User: What surface does this minibinder cover on its target, a response regulator receiver domain-containing protein from Pseudomonadota?

Target: MKISVLVVEDDAFIRMDAVEIVQSAGYEVFEAANADEAIVRLEQYPAIAIVLTDVEMPGSMNGIQLAFAIRDRWPPIHVIVVSGRMRPGADELPEYVPFIAKPYQPAQIEAALRAAA

Starting binder: QRRRGRMSAEQRRARIRAFFRELRRLIRPYLDLKDRARAARKKGGPVSPELARELAALSEEFARIRRAYREAKR

Backbone model:
């Protein structure tokens, strides 16, 4: 039985790589280019158990704001954040939300997914 | 009547992995270029012609990889 992961990333090339990493690790993958799309996917697919989100993305919410919204509306969901420019402080994220720096290796994503599963 | 043969699921996955290995080698320079372009735009002007050429060249490389990936997926 595959665990479902939502990848939230506005850059099409980086999103394509993240999706392949997650899919190759044996997860079912959903995609969103921004937080609004991510919310739509979460409402459509209750089976999503993990969200992998970029911090720096344009739109209504950045990835930190999205992580808090998910905690509030879907508390069983595990969120993993990635960022290339800004390292969030420990107090800036919800509890138990790990951070991965870009660029990341597949093994980093795979390990975070296993810990969240 | 021999068509280019149907790849096995394993052969297809291996080809896809090779495409992503190539793409991943380009991600660090791509992120660096994006950061430089963001910094230039923050100053309120267009990016330099040199930076624009670098971004265009790398975008073409990604587009080539993406087309090959789509062809491998059918």
């Amino acid at each position: 039985m595959k665990i479902s992961v939502l990848v939230v990333e506005d850059d099409a090339f980086i999103r394509m790589d993240a999706v392949e990493i997650v899919q190759s690790a044996g997860y079912e993958v959903f995609e969103a280019a921004n937080a609004d799309e991510a919310i739509v996917r979460l409402e459509q697919y209750p089976a999503i158990a993990i969200v992998l989100t970029d911090v720096e993305m344009p739109g209504s919410m950045n990835g930190i704001q999205l992580a808090f919204a998910i905690r509030d509306r879907w508390p069983p969901i595990h969120v993993i954040v990635v960022s290339g420019r800004m390292r969030p402080g420990a107090d800036e994220l919800p509890e138990y939300v790990p951070f991965i720096a870009k660029p990341y290796q597949p093994a980093q994503i795979e390990a975070a997914l296993r810990a969240a599963a | 009547q021999r068509r280019r043969g149907r790849m096995s699921a394993e052969q297809r996955r291996a080809r896809i992995r090779a495409f992503f290995r190539e793409l991943r080698r380009l991600i660090r320079p791509y992120l660096d270029l994006k950061d430089r372009a963001r910094a230039a735009r923050k100053k309120g002007g267009p990016v330099s012609p040199e930076l624009a050429r670098e971004l265009a060249a790398l975008s073409e490389e990604f587009a080539r990889i993406r087309r090959a990936y789509r062809e491998a997926k059918r």

Model: It covers a helical stretch of the target, where nonpolar F13, I14 and M16 lie beside acidic D17 and E20, along with loops bearing D11, R85, K102 and P103. The binder's first helix supplies most of the contacts, and its second reaches target F13 and M16. All structures and binding effects here are computed from a model's assessment of the interface, not measured.

User: Binder L23, in the first helix, rests against target D17. So if I introduce L23Y, does predicted binding go down?

Model: Yes, it drops sharply, and the model cannot place the binder reliably. The larger ring may not fit, though there are no dependable contacts to confirm that. The starting design remains the parent sequence, the best so far and the base for the next variant.

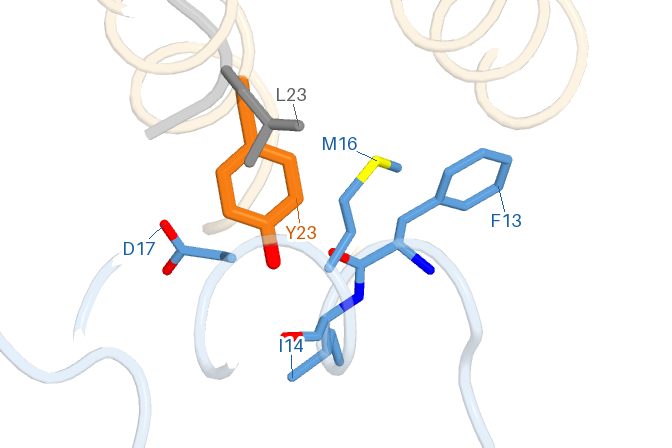
L23Y near target F13, I14, M16 and D17, with the old side chain gray, the new one orange and target residues blue. Only one of the repeated predictions is pictured each time, with dashes for its possible hydrogen bonds; some don't hold up in repeat predictions, and the text doesn't count them.

User: Binder F62, in the second helix, touches target F13. Is the F62L variant a stronger binder than the parent sequence?

Model: Yes, it is predicted to be much stronger. Leucine still meets target F13, binder A63 now joins it, and binder L23 reaches target M16. Binder I27 leaves target D17, and binder D35 loses its salt bridge to target R85. The smaller side chain probably lets the helices settle better around F13. F62L is carried forward.

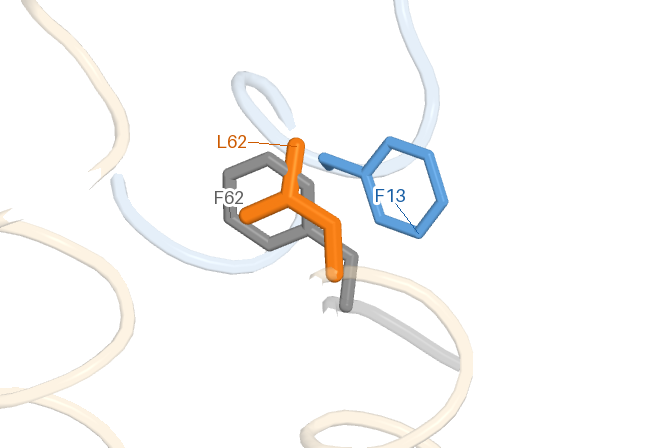
F62L beside target F13.

User: In the binder's first helix, R21 has no lasting target contact, I27 touches target I14, and R28 touches target P103. Answer with up, down, or flat: how does the R21A, I27L, R28V variant affect binding?

Model: Up, in the prediction. L27 spans target F13, I14 and D17, V28 keeps target P103, and A21 stays off the interface, while binder L23 loses target M16. Leucine's broader packing may explain the gain, but no replacement is tested alone. All three enter the parent sequence.

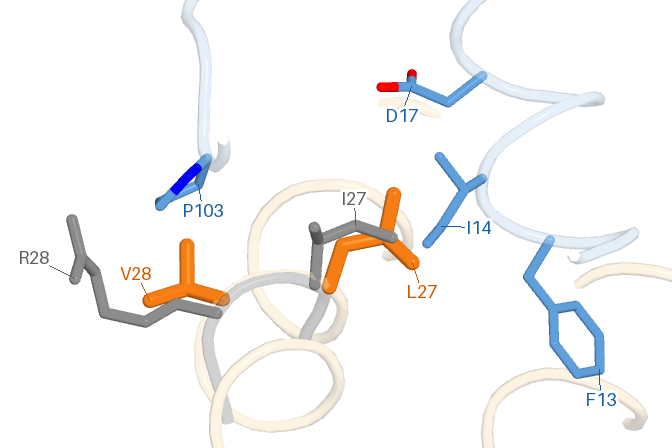
I27L and R28V with target F13, I14, D17 and P103.

User: Binder R38, in the first helix, forms a salt bridge with target E56. Would the R38F variant bind more weakly than the parent sequence, or more strongly?

Model: Probably neither; the two are modelled as roughly equal. F38 lies against target R85, and binder D35 regains its salt bridge there, perhaps offsetting the lost one. The parent sequence keeps R38.

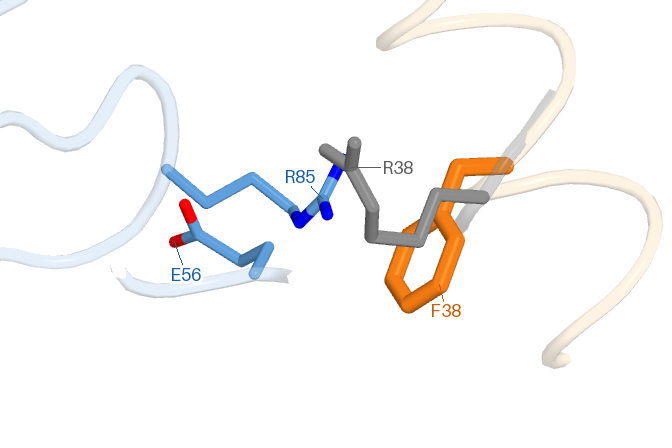
R38F with target E56 and R85.

User: Binder R17, in the first helix, makes no regular contact, S59 in the second grazes target F13, and R38 pairs with target E56. Could R17D, R38F and S59E give the binder a tighter hold?

Model: No, the predicted hold stays similar. F38 again shifts to target R85, D17 in the binder stays clear, and E59 only grazes target F13. Positions 17 and 59 seem too peripheral for these charges to matter. None is kept.

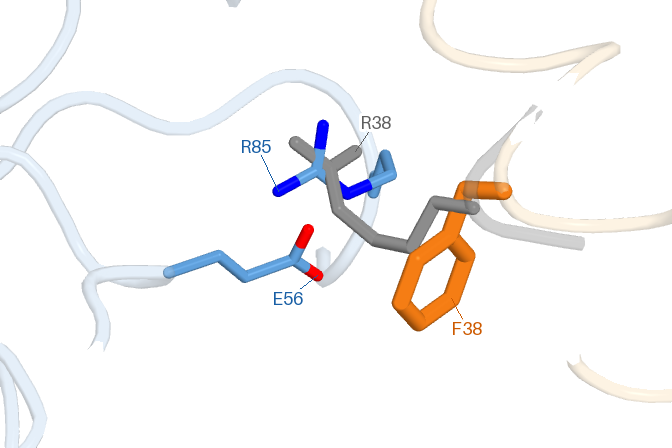
R38F alongside target E56 and R85.

User: Binder R24, in the first helix, forms a salt bridge with target D17 and touches target I21 and P106. Binder L27 covers target F13, I14 and D17, and binder A63 meets F13. Do R24H, L27W and A63I leave binding intact?

Model: No, they severely impair predicted binding, and no reliable arrangement emerges. Histidine is shorter and mostly neutral, so it may lose the salt bridge, while the other two add bulk near target F13. Their effects cannot be separated, and the parent sequence stands.

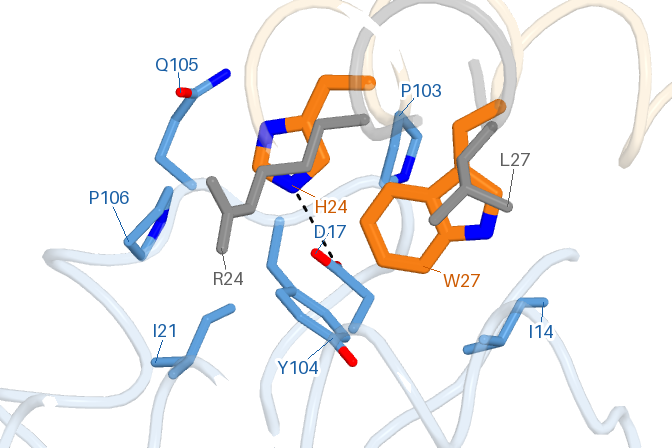
L27W and R24H among target residues including I14, D17, I21 and P106.

User: Binder R38 still pairs with target E56. So if I reverse the charge with R38D, does binding go down?

Model: No, it is predicted to hold steady, even though D38 puts a negative charge near target E56. That suggests the salt bridge contributes little. R38 stays.

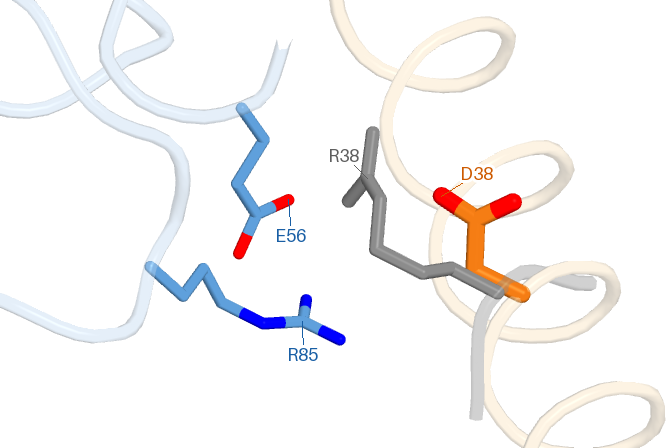
R38D near target E56 and R85.

User: Binder Y30, in the first helix, hydrogen bonds to target D11 and lies against target D11, F13 and I14. Is the Y30S variant a stronger binder than the parent sequence?

Model: No, it is computed to be far weaker. Serine makes no lasting contact. Binder L23 gains target F13, but binder A63 loses it and binder R66 loses target M16. Serine's hydroxyl probably cannot reach D11, and the ring's packing is gone. Y30 stays.

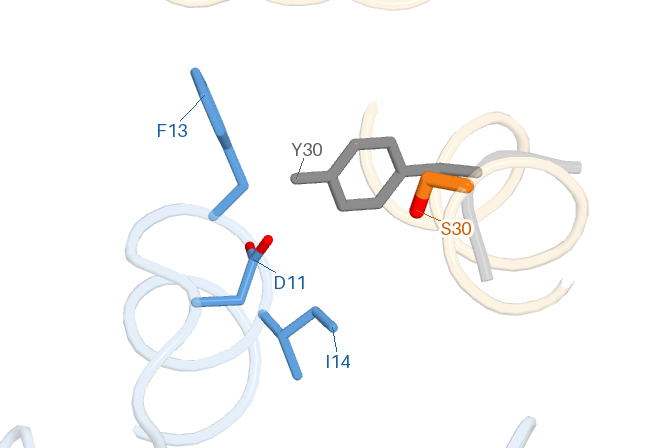
Y30S with target D11, F13 and I14.

User: Binder L62 sits against target F13. Up, down, or flat: how does L62W affect binding?

Model: Down, by a large predicted margin. Tryptophan still touches target F13, but binder L27, A63 and R66 lose target I14, F13 and M16, respectively. Since leucine also outperforms phenylalanine, a large ring here probably props the surfaces apart. L62 is retained.

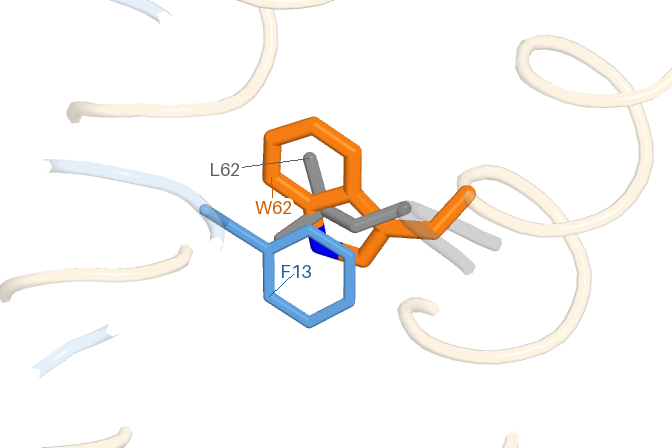
L62W beside target F13.

User: In the binder's first helix, F20 covers target M16, D17 and E20, while L31 meets target I14, K102 and P103. Binder D35 has no stable contact. Would the F20D, L31I, D35N variant bind more weakly or more strongly?

Model: Much more weakly, the model suggests. D20 loses the ring's packing and sits near the like charge of target E20. I31 loses target K102, N35 brushes target G84, and binder L23 gains target M16. Placing an acid against an acidic patch is the likeliest cause, though F20D is not isolated. The parent sequence is unchanged.

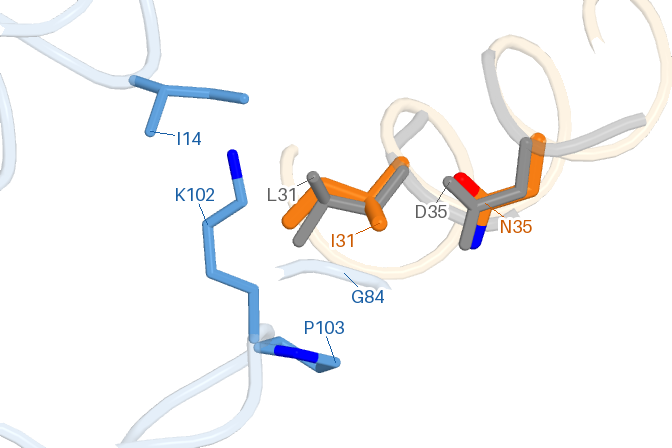
L31I and D35N with target I14, G84, K102 and P103.

User: Binder R66, in the second helix, lies on target F13 and M16. Binder L31 meets target I14, K102 and P103, and binder R38 pairs with target E56. Could L31I, R38F and R66K tighten the hold?

Model: No, the modelled hold stays similar. I31 and K66 keep the same partners, as suits conservative replacements, and F38 moves to target R85. The variant is not adopted.

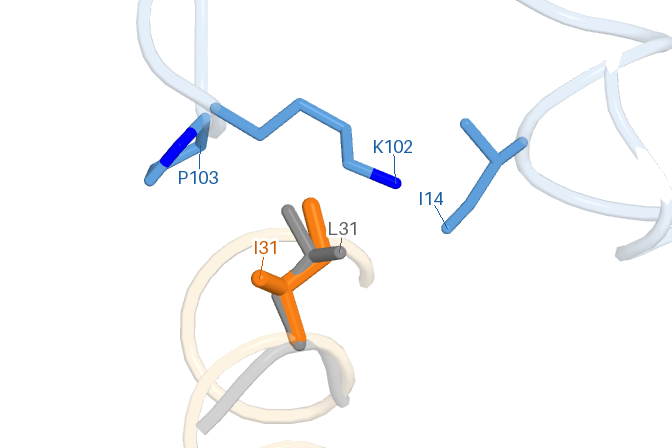
L31I with target I14, K102 and P103.

User: Binder R24 engages target D17, I21 and P106. Binder A39, in the first helix, skims target R85, and binder S59 skims target F13. Do R24K, A39Y and S59W leave binding intact?

Model: No, they are predicted to impair it. K24 keeps the salt bridge and target P106 but loses target I21. Y39 has no lasting contact, and W59 presses on target F13. Binder A63 loses F13, and binder Y30 loses target I14. Lysine's reduced packing or crowding by tryptophan could be responsible. None is kept.

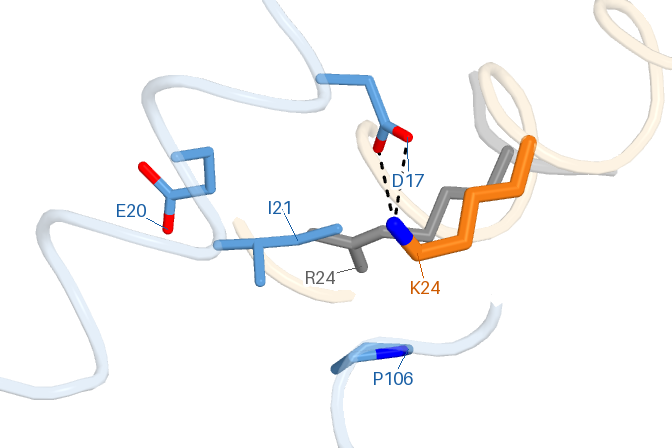
R24K with target D17, E20, I21 and P106.

User: Binder V28 touches target P103, binder D35 has no regular partner, and binder L62 meets target F13. So if I introduce V28A, D35P and L62E, does binding go down?

Model: Yes, predicted binding drops steeply, leaving no trustworthy placement. Glutamate brings charge to a nonpolar contact, proline can disrupt the first helix, and alanine offers less packing. Any of these could contribute, and the parent sequence stands.

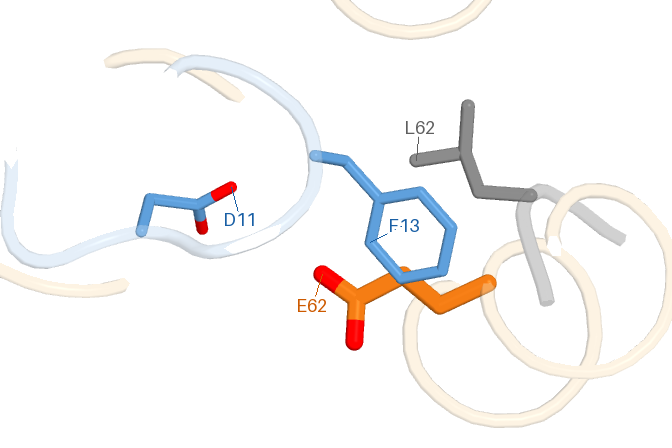
L62E near target D11 and F13.

User: Binder F19 in the first helix and E71 in the second have no lasting target contacts, while L31 meets target I14, K102 and P103. Is the F19L, L31I, E71A variant a stronger binder than the parent sequence?

Model: Yes, it is predicted to be stronger. I31 keeps the same partners, L19 and A71 stay off the target, and binder K34 now also rests against target D11, its salt bridge partner. These contacts do not clearly explain the gain or single out one replacement. All three are carried forward.

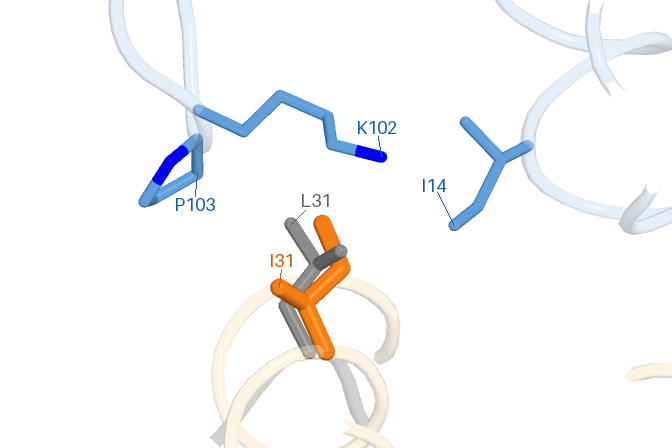
L31I alongside target I14, K102 and P103.

User: Binder A39 now has no regular contact, S59 grazes target F13, and R66 lies on target F13 and M16. Up, down, or flat: how does the A39D, S59E, R66K variant affect binding?

Model: Flat, as computed. D39 forms a salt bridge with target R85, E59 and K66 keep the old contacts, and binder L23 gains target M16. A bridge at the rim may gain little because water competes for its charges. The parent sequence is unchanged.

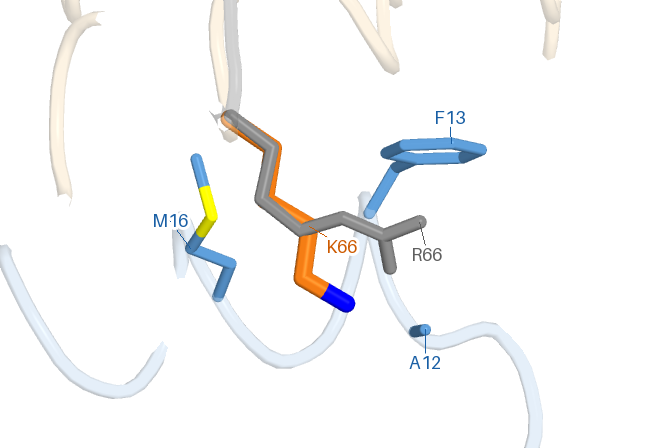
R66K with target A12, F13 and M16.

User: Binder Y30 engages target D11, F13 and I14, binder D35 brushes target G84 and R85, and binder R38 pairs with target E56. Would the Y30M, D35A, R38I variant bind more weakly or more strongly?

Model: Far more weakly, by prediction. M30 keeps only target I14 and loses the hydrogen bond, A35 has no lasting contact, and I38 skims target R85. Binder K34 loses its packing against target D11, and target F13 trades binder A63 for L23. Given Y30S and the tolerance at position 38, losing tyrosine is the probable cause. None is kept.

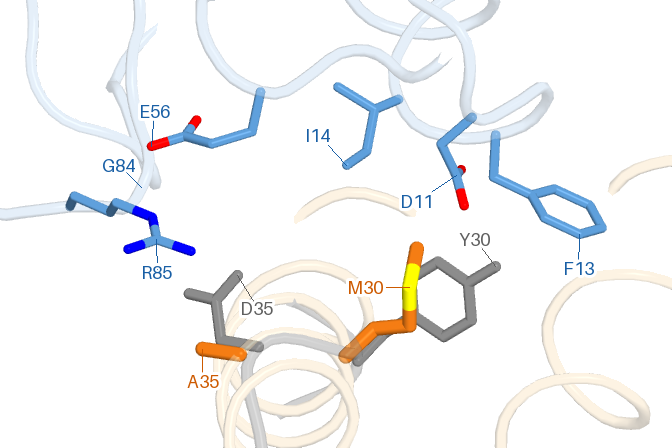
Y30M and D35A with target D11, F13, I14, E56, G84 and R85.

User: Which design is best overall?

Model: The one carrying F19L, R21A, I27L, R28V, L31I, F62L and E71A. It is predicted to bind far better than the start, with a confidently modelled interface.

Final binder: QRRRGRMSAEQRRARIRALFAELRRLLVPYIDLKDRARAARKKGGPVSPELARELAALSEELARIRRAYRAAKR

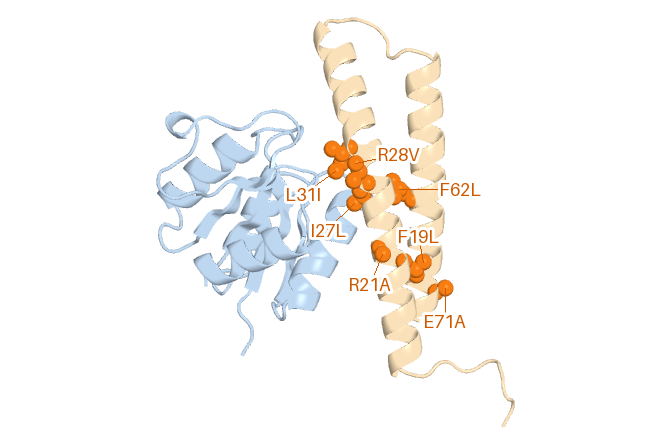
The final complex, with the target pale blue, the binder pale orange and side chains that differ from the start as orange spheres.

User: What does this target want from a binder?

Model: The predictions favor closely fitted nonpolar packing around target F13, I14 and M16. On the binder, that means leucine at 62 and tyrosine at 30, whose hydroxyl also reaches target D11. Evidence from combined replacements supports binder L27 beside target F13 and I14, binder F20 across target M16, binder R24 paired with target D17, and binder V28 and I31 against target P103.

Binder position 38 tolerates quite different side chains, and salt bridges to target E56 or R85 show little predicted benefit. The predictions argue against large rings at binder positions 23 and 62 and against removing Y30. Less certainly, they disfavor acids at 20 or 62, extra bulk around target F13, and proline within the first helix.